Fitting an antibody Fv to a bacterial thioredoxin

This site on thioredoxin from Ignavibacteriota posed a mixed chemical problem. Two arginines lay among tryptophans, prolines and aliphatic side chains, so a binder had to cover nonpolar surface while accommodating charges that are costly to remove from water. Every structure and outcome below was computed, and none was measured.

Target sequence: MKLTAIKDSEFEREVLNAGGLVIANLWAPWSRPSRIALSILEQIGDRHAADLKIVTVNVDKNEKTAKDFGVNKIPTLLFFEGGKLVDRAHGISSLKYLEARINLLISAPASPAMIPQFQSP

Starting Fv: VH: EVKLQESGPSLVKPSQTLSLTCSVTGDSVKFWSYSWIRQFPGNRLEYMGFVLYDGGTNYNPSLKSRISITRDTSKNQYYLDLNSVTTEDTAVYYCANDPGPYWGQGTTVTVSS VL: DIELTQSPATLSVTPGNSVSISCRASQSLYLYEDIYLLFWYQQKSHESPRLLIKYATTLESGIPSRFSGSGSGTDFTLSINSVETEDLAVYFCQQDLLYSVTFGGGTKLEIK

Folding the sequences together gives this model.
């Protein structure tokens, strides 16, 4: 699955007005951890294409989204279910358990599920 | 602006451990990772490894049994330990942020009896 | 590991002429969108390397516009239009794809 790059102007349509589970990955090309996250997310997207939409936001070109959600570290993953922010994860260490988090959200009832926070090193 | 400075011994005996410190100063480094690079006589550059802001590391496979890169975030410092050095480890050692553009000025380390 | 092969190893030029330096990667350096993780550095005598070009084609802030980068996939070129005497240096390509970081062997630019 190729990840869909979006602009600030597209965020409402592509994320907030989308049904189901959407992950917005805030990243930048100068950040090695965020570049590693892109590769991991492509693989996960390939395995979960029917249940998951993944979009990317380059924060160098799209400052509004990062500002609106208070994102000061990259990578940051924002998890939306039915347009509602239900979880966030940041830093490369959070990616160790990412697929387990996704599986919990995919299989959860309609109400928001709590995902265990990945412990920072 | 971000500034990096290497420090440590300029002379190390064969079989010893080379230990270098990179001191980082600057107020805007978010999500940076840091690396060690060395330059041999004759200009060849060799990437040694990196440490991520969360502590994760990755090392050049040719060095993986001898190298350790660590950090102390309270001191804003990163470290290189290279075990069991030989004269072939004689080089200029640089610390750098990824993907640049900030490199230290380098420190020359000679491995000699 | 991804090998980078630079050519030529040495280049001698009269000021005002143009030169090109080649860097070939053993595999694609593509990351995402139009981004290739190929970088060009200049190193003058007794100095640390200086970043010239990032992402194969993007000129680093403060670098003169006579420097340019081109290429995609596995084949990349650094071009210097109207070489000046201050361009005497060794030039390196670097790839930085995820977990593998390597440098080219360098190209020494000599000024006649």
């Amino acid at each position: 699955m190729k990840l869909t790059a979006i602009k600030d102007s597209e965020f409402e349509r592509e994320v907030l007005n989308a049904g189901g589970l959407v992950i917005a990955n805030l990243w930048a090309p100068w950040s090695r951890p965020s570049r590693i996250a892109l590769s991991i997310l492509e693989q996960i997207g390939d395995r979960h294409a029917a249940d998951l939409k993944i979009v990317t936001v380059n924060v160098d070109k799209n400052e509004k989204t990062a500002k609106d959600f208070g994102v000061n570290k990259i990578p940051t993953l924002l998890f939306f279910e039915g347009g509602k922010l239900v979880d966030r994860a940041h830093g490369i260490s959070s990616l160790k358990y990412l697929e387990a988090r996704i599986n919990l959200l995919i299989s959860a009832p309609a109400s928001p599920a709590m995902i265990p926070q990945f412990q920072s090193p | 602006e971000v500034k990096l400075q290497e420090s440590g011994p300029s002379l190390v005996k064969p079989s010893q451990t080379l230990s270098l410190t990179c001191s980082v100063t600057g107020d805007s480094v978010k999500f940076w990772s840091y690396s060690w690079i060395r330059q041999f006589p004759g200009n060849r550059l060799e990437y040694m490894g990196f440490v991520l802001y969360d502590g994760g590391t990755n090392y050049n496979p040719s060095l993986k049994s001898r190298i350790s890169i660590t950090r102390d975030t309270s001191k804003n410092q990163y470290y290189l330990d290279l075990n069991s050095v030989t004269t072939e480890d004689t080089a200029v050692y640089y610390c750098a942020n990824d993907p640049g553009p900030y490199w230290g000025q380098g420190t020359t380390v000679t491995v000699s009896s | 590991d991804i090998e980078l092969t630079q050519s030529p190893a040495t280049l001698s030029v009269t000021p005002g002429n143009s030169v090109s330096i080649s860097c070939r990667a053993s595999q694609s350096l593509y990351l995402y969108e139009d981004i290739y993780l190929l970088f060009w550095y200049q190193q003058k005598s007794h100095e640390s390397p200086r970043l010239l070009i990032k992402y194969a084609t993007t000129l680093e802030s403060g670098i003169p516009s006579r420097f340019s980068g081109s290429g995609s996939g596995t084949d990349f070129t650094l071009s210097i239009n109207s070489v000046e005497t201050e361009d005497l240096a060794v030039y390196f390509c670097q790839q930085d794809l995820l977990y593998s970081v390597t440098f080219g062997g360098g190209t020494k630019l000599e000024i006649k």

Binder residues are marked HC (heavy chain) or LC (light chain), and residues without a chain label belong to the target. Numbering is sequential along each chain. Each mutant was compared with the parent, the best design up to that point.

1. LC Leu37, which rested against Arg35 from CDR-L1, was changed to Arg. Following this edit, the Fv was predicted to bind about as strongly as before, and the parent was kept. The new arginine still touched Arg35 despite their like charges, and the pose shifted. Its long aliphatic stem may have stood in for leucine.

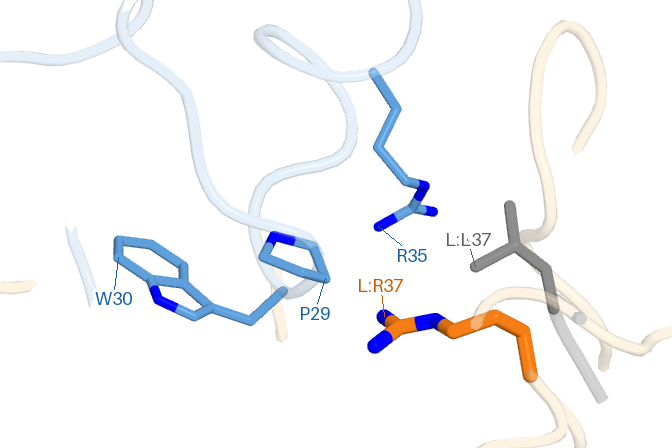
LC Leu37 to Arg, with the old side chain gray, the new one orange, and target Pro29, Trp30 and Arg35 blue. In every panel, a dashed line is a polar contact in that particular model; the text follows the consensus of the predictions, so the two can differ.

2. HC Leu52 to Asn altered a CDR-H2 residue that touched Arg32, Pro33 and Ile92. The edit seemed to diminish predicted affinity. No reliable pose emerged, so it is only an inference that a polar amide suited this largely nonpolar patch poorly.

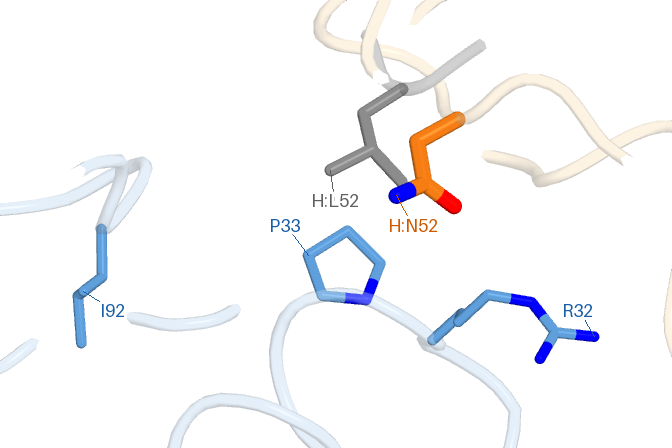
HC Leu52 to Asn, with target Arg32, Pro33 and Ile92.

3. HC Ser33 in CDR-H1, which only grazed Arg32, became Lys. With lysine, the modelled binder held the target far less firmly. The complex could not be placed with confidence, but a long cationic side chain could plausibly have crowded and repelled Arg32.

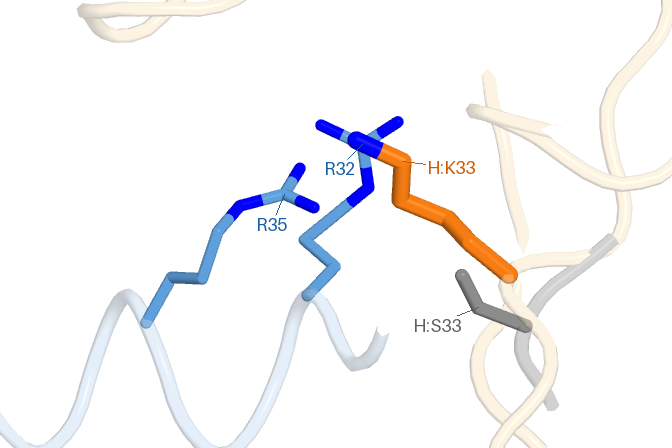
HC Ser33 to Lys, laid onto the parent's pose beside target Arg32 and Arg35.

4. HC Asp54 to Asn removed a charge from CDR-H2, where the aspartate touched Ile92 and hydrogen-bonded to Ser93. Following the edit, computed binding was about as strong as before. Asparagine merely brushed Ile92 and Ser120, suggesting that the bonds to Ser93 had contributed little.

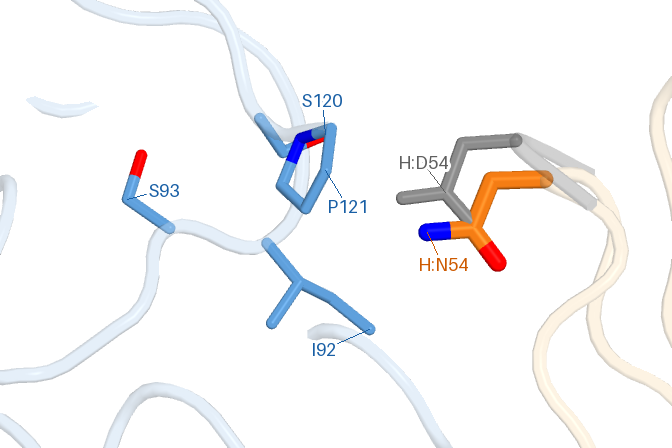
HC Asp54 to Asn, with target Ile92, Ser93 and Ser120.

5. LC Leu31 in CDR-L1, which lay against Trp27, Arg35 and Leu38, became Phe. This seemed to enhance predicted affinity greatly, and the mutant became the parent. Phenylalanine touched the same three residues. Its broad, rigid ring probably filled the space between the indole, the arginine and the leucine more completely.

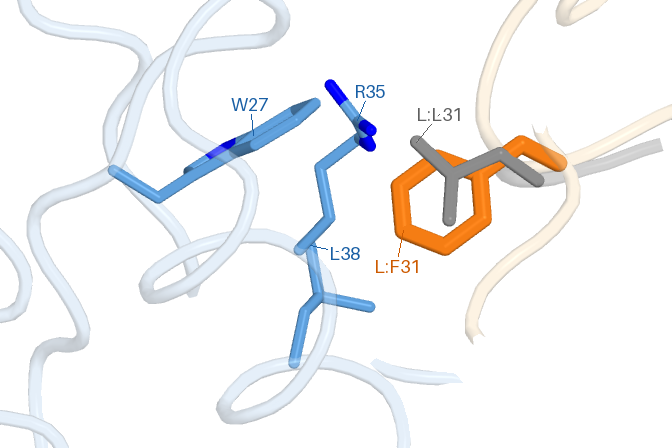
LC Leu31 to Phe, with target Trp27, Arg35 and Leu38.

6. LC Asp96 to Thr replaced the CDR-L3 carboxylate that formed salt bridges with both Arg32 and Arg35. With threonine, the binder was expected to hold the target less firmly. The residue's backbone hydrogen-bonded to Arg35, but both bridges were gone, presumably leaving the neighbouring positive charges less well compensated.

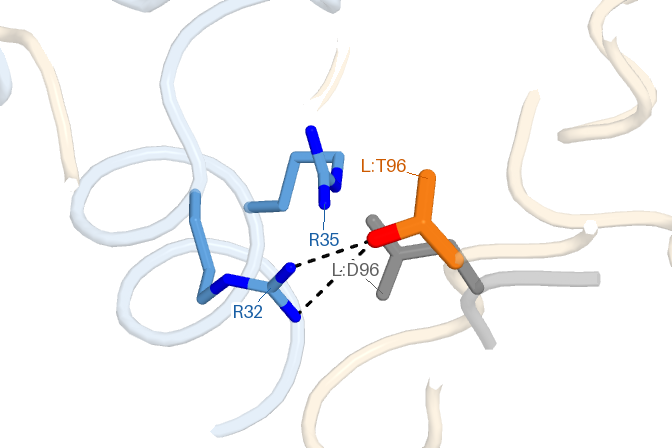
LC Asp96 to Thr, with target Arg32 and Arg35.

7. This mutant combined LC Tyr55 to Val with LC Asp96 to Trp. The CDR-L2 tyrosine had touched Pro29 and bonded to the Trp30 backbone, while the aspartate had paired with both arginines. Following these edits, predicted binding was far weaker. There was no dependable pose. Lost polar bonds and the bulk of tryptophan were possible causes, but neither edit could be singled out.

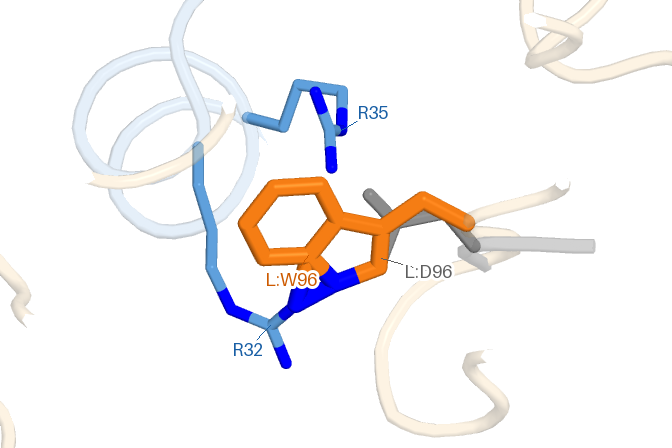
LC Asp96 to Trp, with target Arg32 and Arg35.

8. LC Phe31 to Met exchanged the ring lying on Trp27, Arg35 and Leu38 for a flexible chain. The edit appeared to diminish computed affinity sharply. Methionine reached Trp27 and Arg35 but missed Leu38. Since leucine had also fared worse than phenylalanine, shape probably mattered here as well as hydrophobicity.

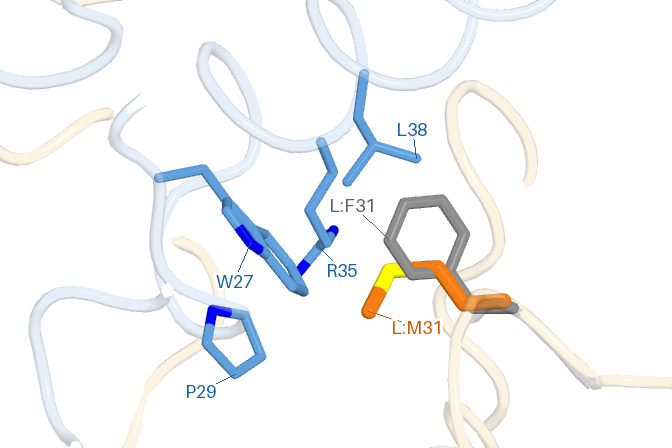
LC Phe31 to Met, with target Trp27, Pro29, Arg35 and Leu38.

9. LC Leu37, still resting on Arg35, was changed to Asn. With asparagine, the modelled binder held the target less firmly. The amide scarcely reached Arg35, while LC Phe31 parted from Leu38 and LC Leu98 from Ser39. Given that arginine had been tolerated, the position seemed to need a stretch of hydrocarbon alongside Arg35.

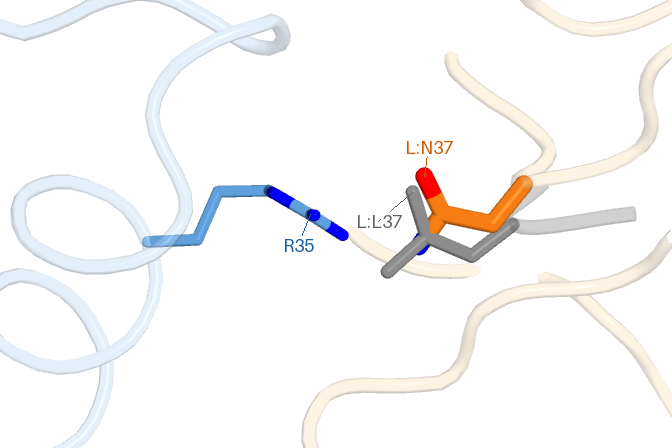
LC Leu37 to Asn, with target Arg35.

10. HC Tyr53 to Thr shortened a CDR-H2 side chain that leaned on Pro33. Following the edit, the Fv was predicted to bind about as strongly as the parent, which was retained. Threonine made no lasting contact with the target, so the ring had apparently added little in this setting.

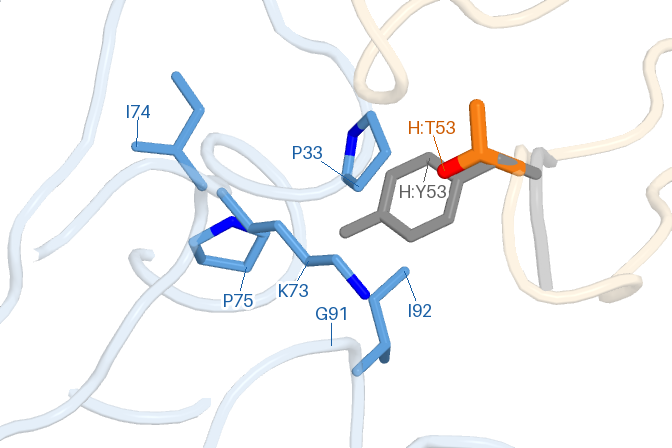
HC Tyr53 to Thr, with target Pro33, Ile74, Gly91 and Ile92.

11. LC Phe31 to Glu put a carboxylate where the ring had met Trp27, Arg35 and Leu38. This seemed to diminish predicted affinity greatly. Glutamate left all three and only grazed Lys2, and LC Tyr32 lost its bonds to the Leu3 and Ala5 backbone. Even with Arg35 nearby, the patch was probably too nonpolar to repay desolvating a charge.

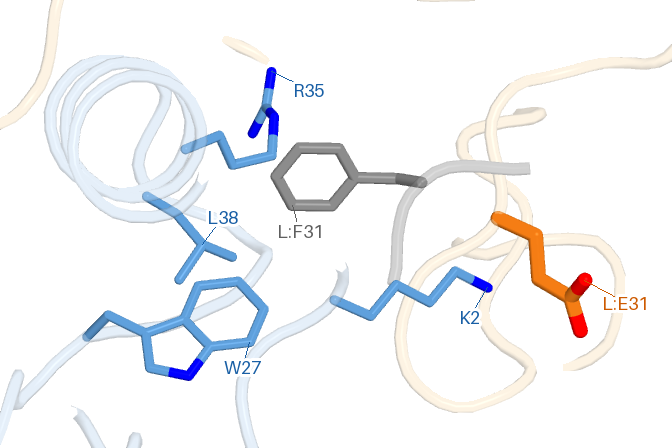
LC Phe31 to Glu, with target Lys2, Trp27, Arg35 and Leu38.

12. LC Tyr32 in CDR-L1 became His. The tyrosine had touched Ala5, Trp27, Leu38 and Thr56, hydrogen-bonding to Thr56 and to the backbone of Leu3 and Ala5. With histidine, the binder was computed to hold the target more firmly, and it became the parent. Histidine gave up the backbone bonds but kept the bond to Thr56, nestling against Leu3, Trp27, Leu38 and Thr56. Elsewhere, LC Asp34 gained a salt bridge with Lys61, and HC Trp32 met Pro33 and Lys73. The smaller ring may have let the Fv settle more favorably.

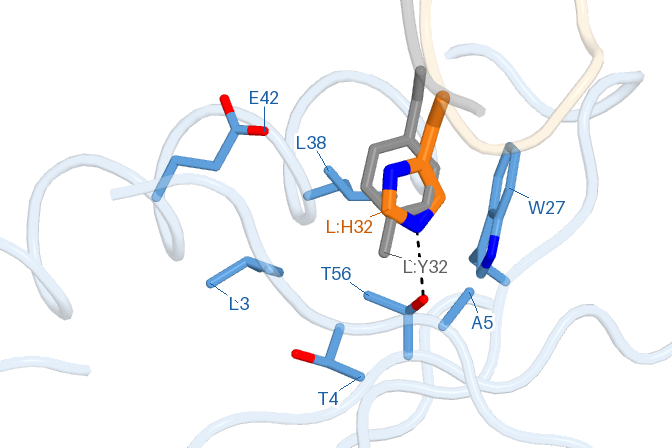
LC Tyr32 to His, with target Leu3, Ala5, Trp27, Leu38 and Thr56.

13. HC Phe50 to His was paired with LC Glu33 to Gln. The CDR-H2 phenylalanine had lain against Arg32, and the CDR-L1 glutamate had touched Ala5 and hydrogen-bonded to Asn58. Following both edits, modelled binding was far weaker. The contacts with Arg32 and Ala5 survived, but the Asn58 bond was lost, as were the bridge from LC Asp34 to Lys61 and the contacts of HC Trp32. A poorer ring partner for arginine, less negative charge near Lys61, or both could have been responsible.

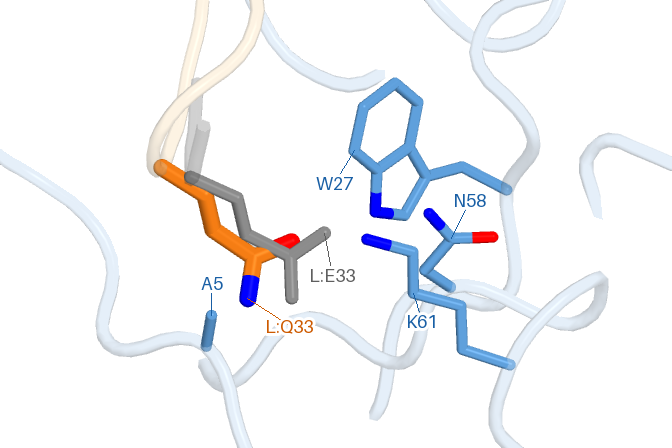
LC Glu33 to Gln, with target Ala5, Trp27, Asn58 and Lys61.

14. HC Phe50 to Pro removed the ring beside Arg32, with no accompanying edit. The change seemed to diminish predicted affinity. Proline made no persistent target contact, HC Asp98 no longer packed against Arg32, and HC Trp32 left Pro33 and Lys73. The aromatic face probably helped seat the arginine, although proline might also have disturbed the backbone.

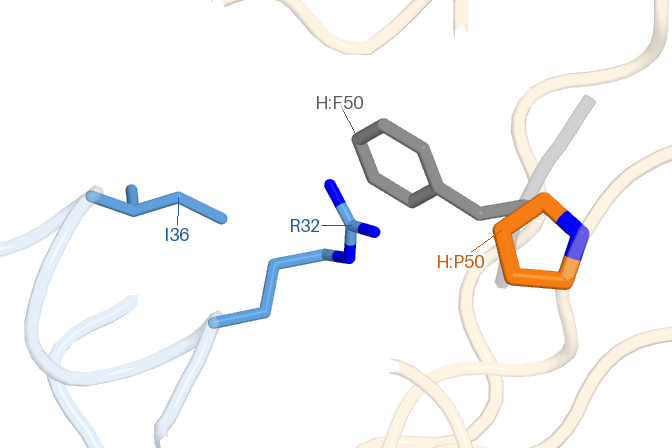
HC Phe50 to Pro, with target Arg32 and Ile36.

15. HC Trp32 to Gln came together with LC Glu33 to Asp. The CDR-H1 tryptophan had touched Pro33 and Lys73, and the glutamate had contacted Ala5 and Asn58. With these edits, the binder was predicted to hold the target more firmly, and both were carried forward. Glutamine stayed against Pro33 and hydrogen-bonded to Ser31 and the Ile74 backbone. Aspartate kept Ala5, gave up Asn58, and took over the Lys61 salt bridge from LC Asp34, also bonding to that lysine through its own backbone. Either set of new polar bonds might explain the gain.

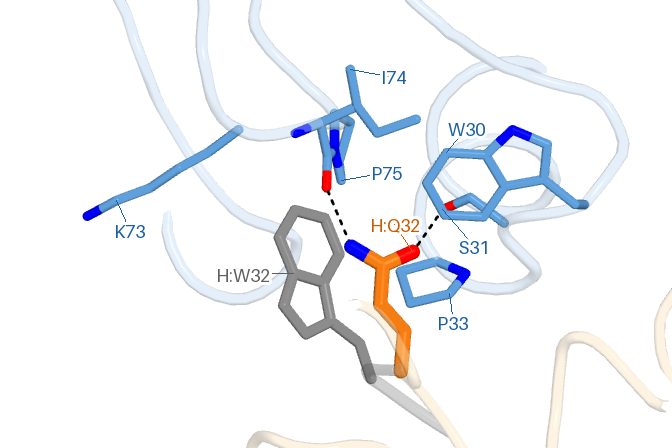
HC Trp32 to Gln, with target Ser31, Pro33, Lys73 and Ile74.

16. HC Asp54, which now touched only Ile92, was trimmed to Ala. Following the edit, expected binding was about as strong as before, and the parent stood. Alanine had no stable contact, and HC Tyr53 disengaged from Pro33 and Ile92. This part of CDR-H2 again appeared to bear little load.

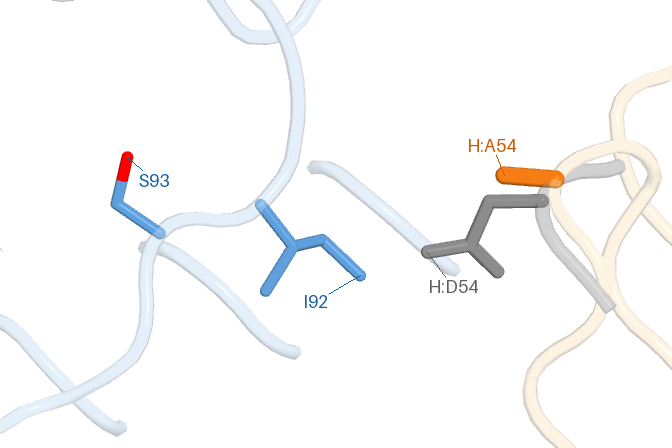
HC Asp54 to Ala, with target Ile92 and Ser93.

17. LC His32 to Val replaced a ring that touched Leu3, Ala5, Trp27, Leu38 and Thr56 and hydrogen-bonded to Thr56. The edit seemed to diminish computed affinity. Valine reached only Trp27, probably because it was too short to span the patch, and its side chain could offer no hydrogen bond.

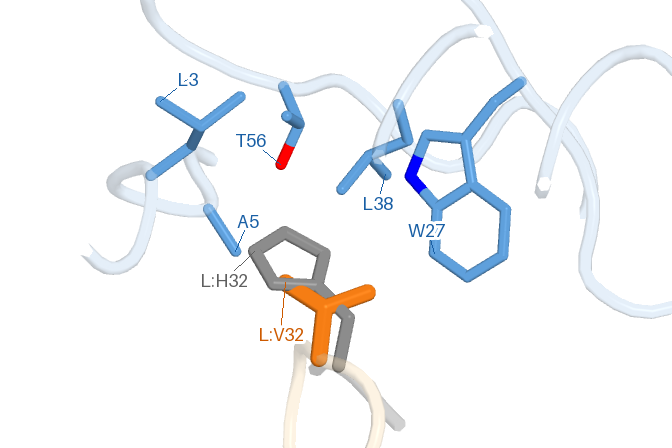
LC His32 to Val, with target Leu3, Ala5, Trp27, Leu38 and Thr56.

The best design overall was mutant 15, which carried LC Leu31 to Phe, LC Tyr32 to His, LC Glu33 to Asp and HC Trp32 to Gln. It was predicted to bind far better than the starting Fv, and its interface was modelled with confidence.

Final Fv: VH: EVKLQESGPSLVKPSQTLSLTCSVTGDSVKFQSYSWIRQFPGNRLEYMGFVLYDGGTNYNPSLKSRISITRDTSKNQYYLDLNSVTTEDTAVYYCANDPGPYWGQGTTVTVSS VL: DIELTQSPATLSVTPGNSVSISCRASQSLYFHDDIYLLFWYQQKSHESPRLLIKYATTLESGIPSRFSGSGSGTDFTLSINSVETEDLAVYFCQQDLLYSVTFGGGTKLEIK

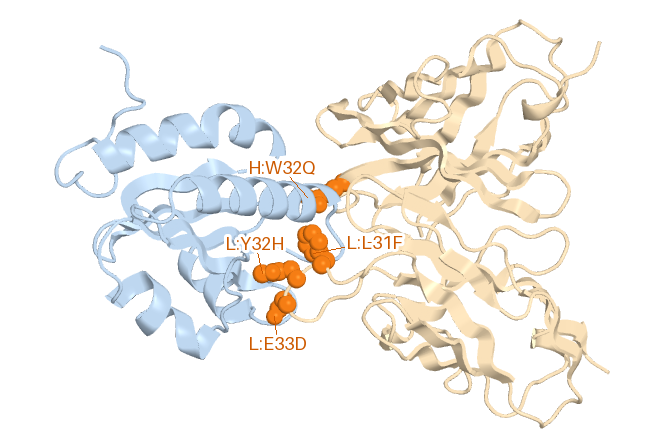
The whole final complex, with the target pale blue, the binder pale orange, and side chains that differ from the start as orange spheres.

Against this target, the predictions favored two adjacent rings in CDR-L1: phenylalanine at LC 31, covering Trp27, Arg35 and Leu38, and a compact, hydrogen-bonding histidine at LC 32, reaching Thr56. Around the arginines they favored both countercharge and nonpolar cover, with aspartate at LC 96, phenylalanine at HC 50, leucine at HC 52 and a side chain with enough hydrocarbon at LC 37. Glutamine at HC 32 and aspartate at LC 33 were favored as a pair, supplying polar partners for Ser31, the Ile74 backbone and Lys61. HC 53 and HC 54 tolerated the replacements tried. The changes to avoid, by these predictions, were a flexible or acidic side chain at LC 31, a short aliphatic one at LC 32, a short amide at LC 37 or HC 52, proline at HC 50, loss of the LC 96 carboxylate, and lysine at HC 33 beside Arg32.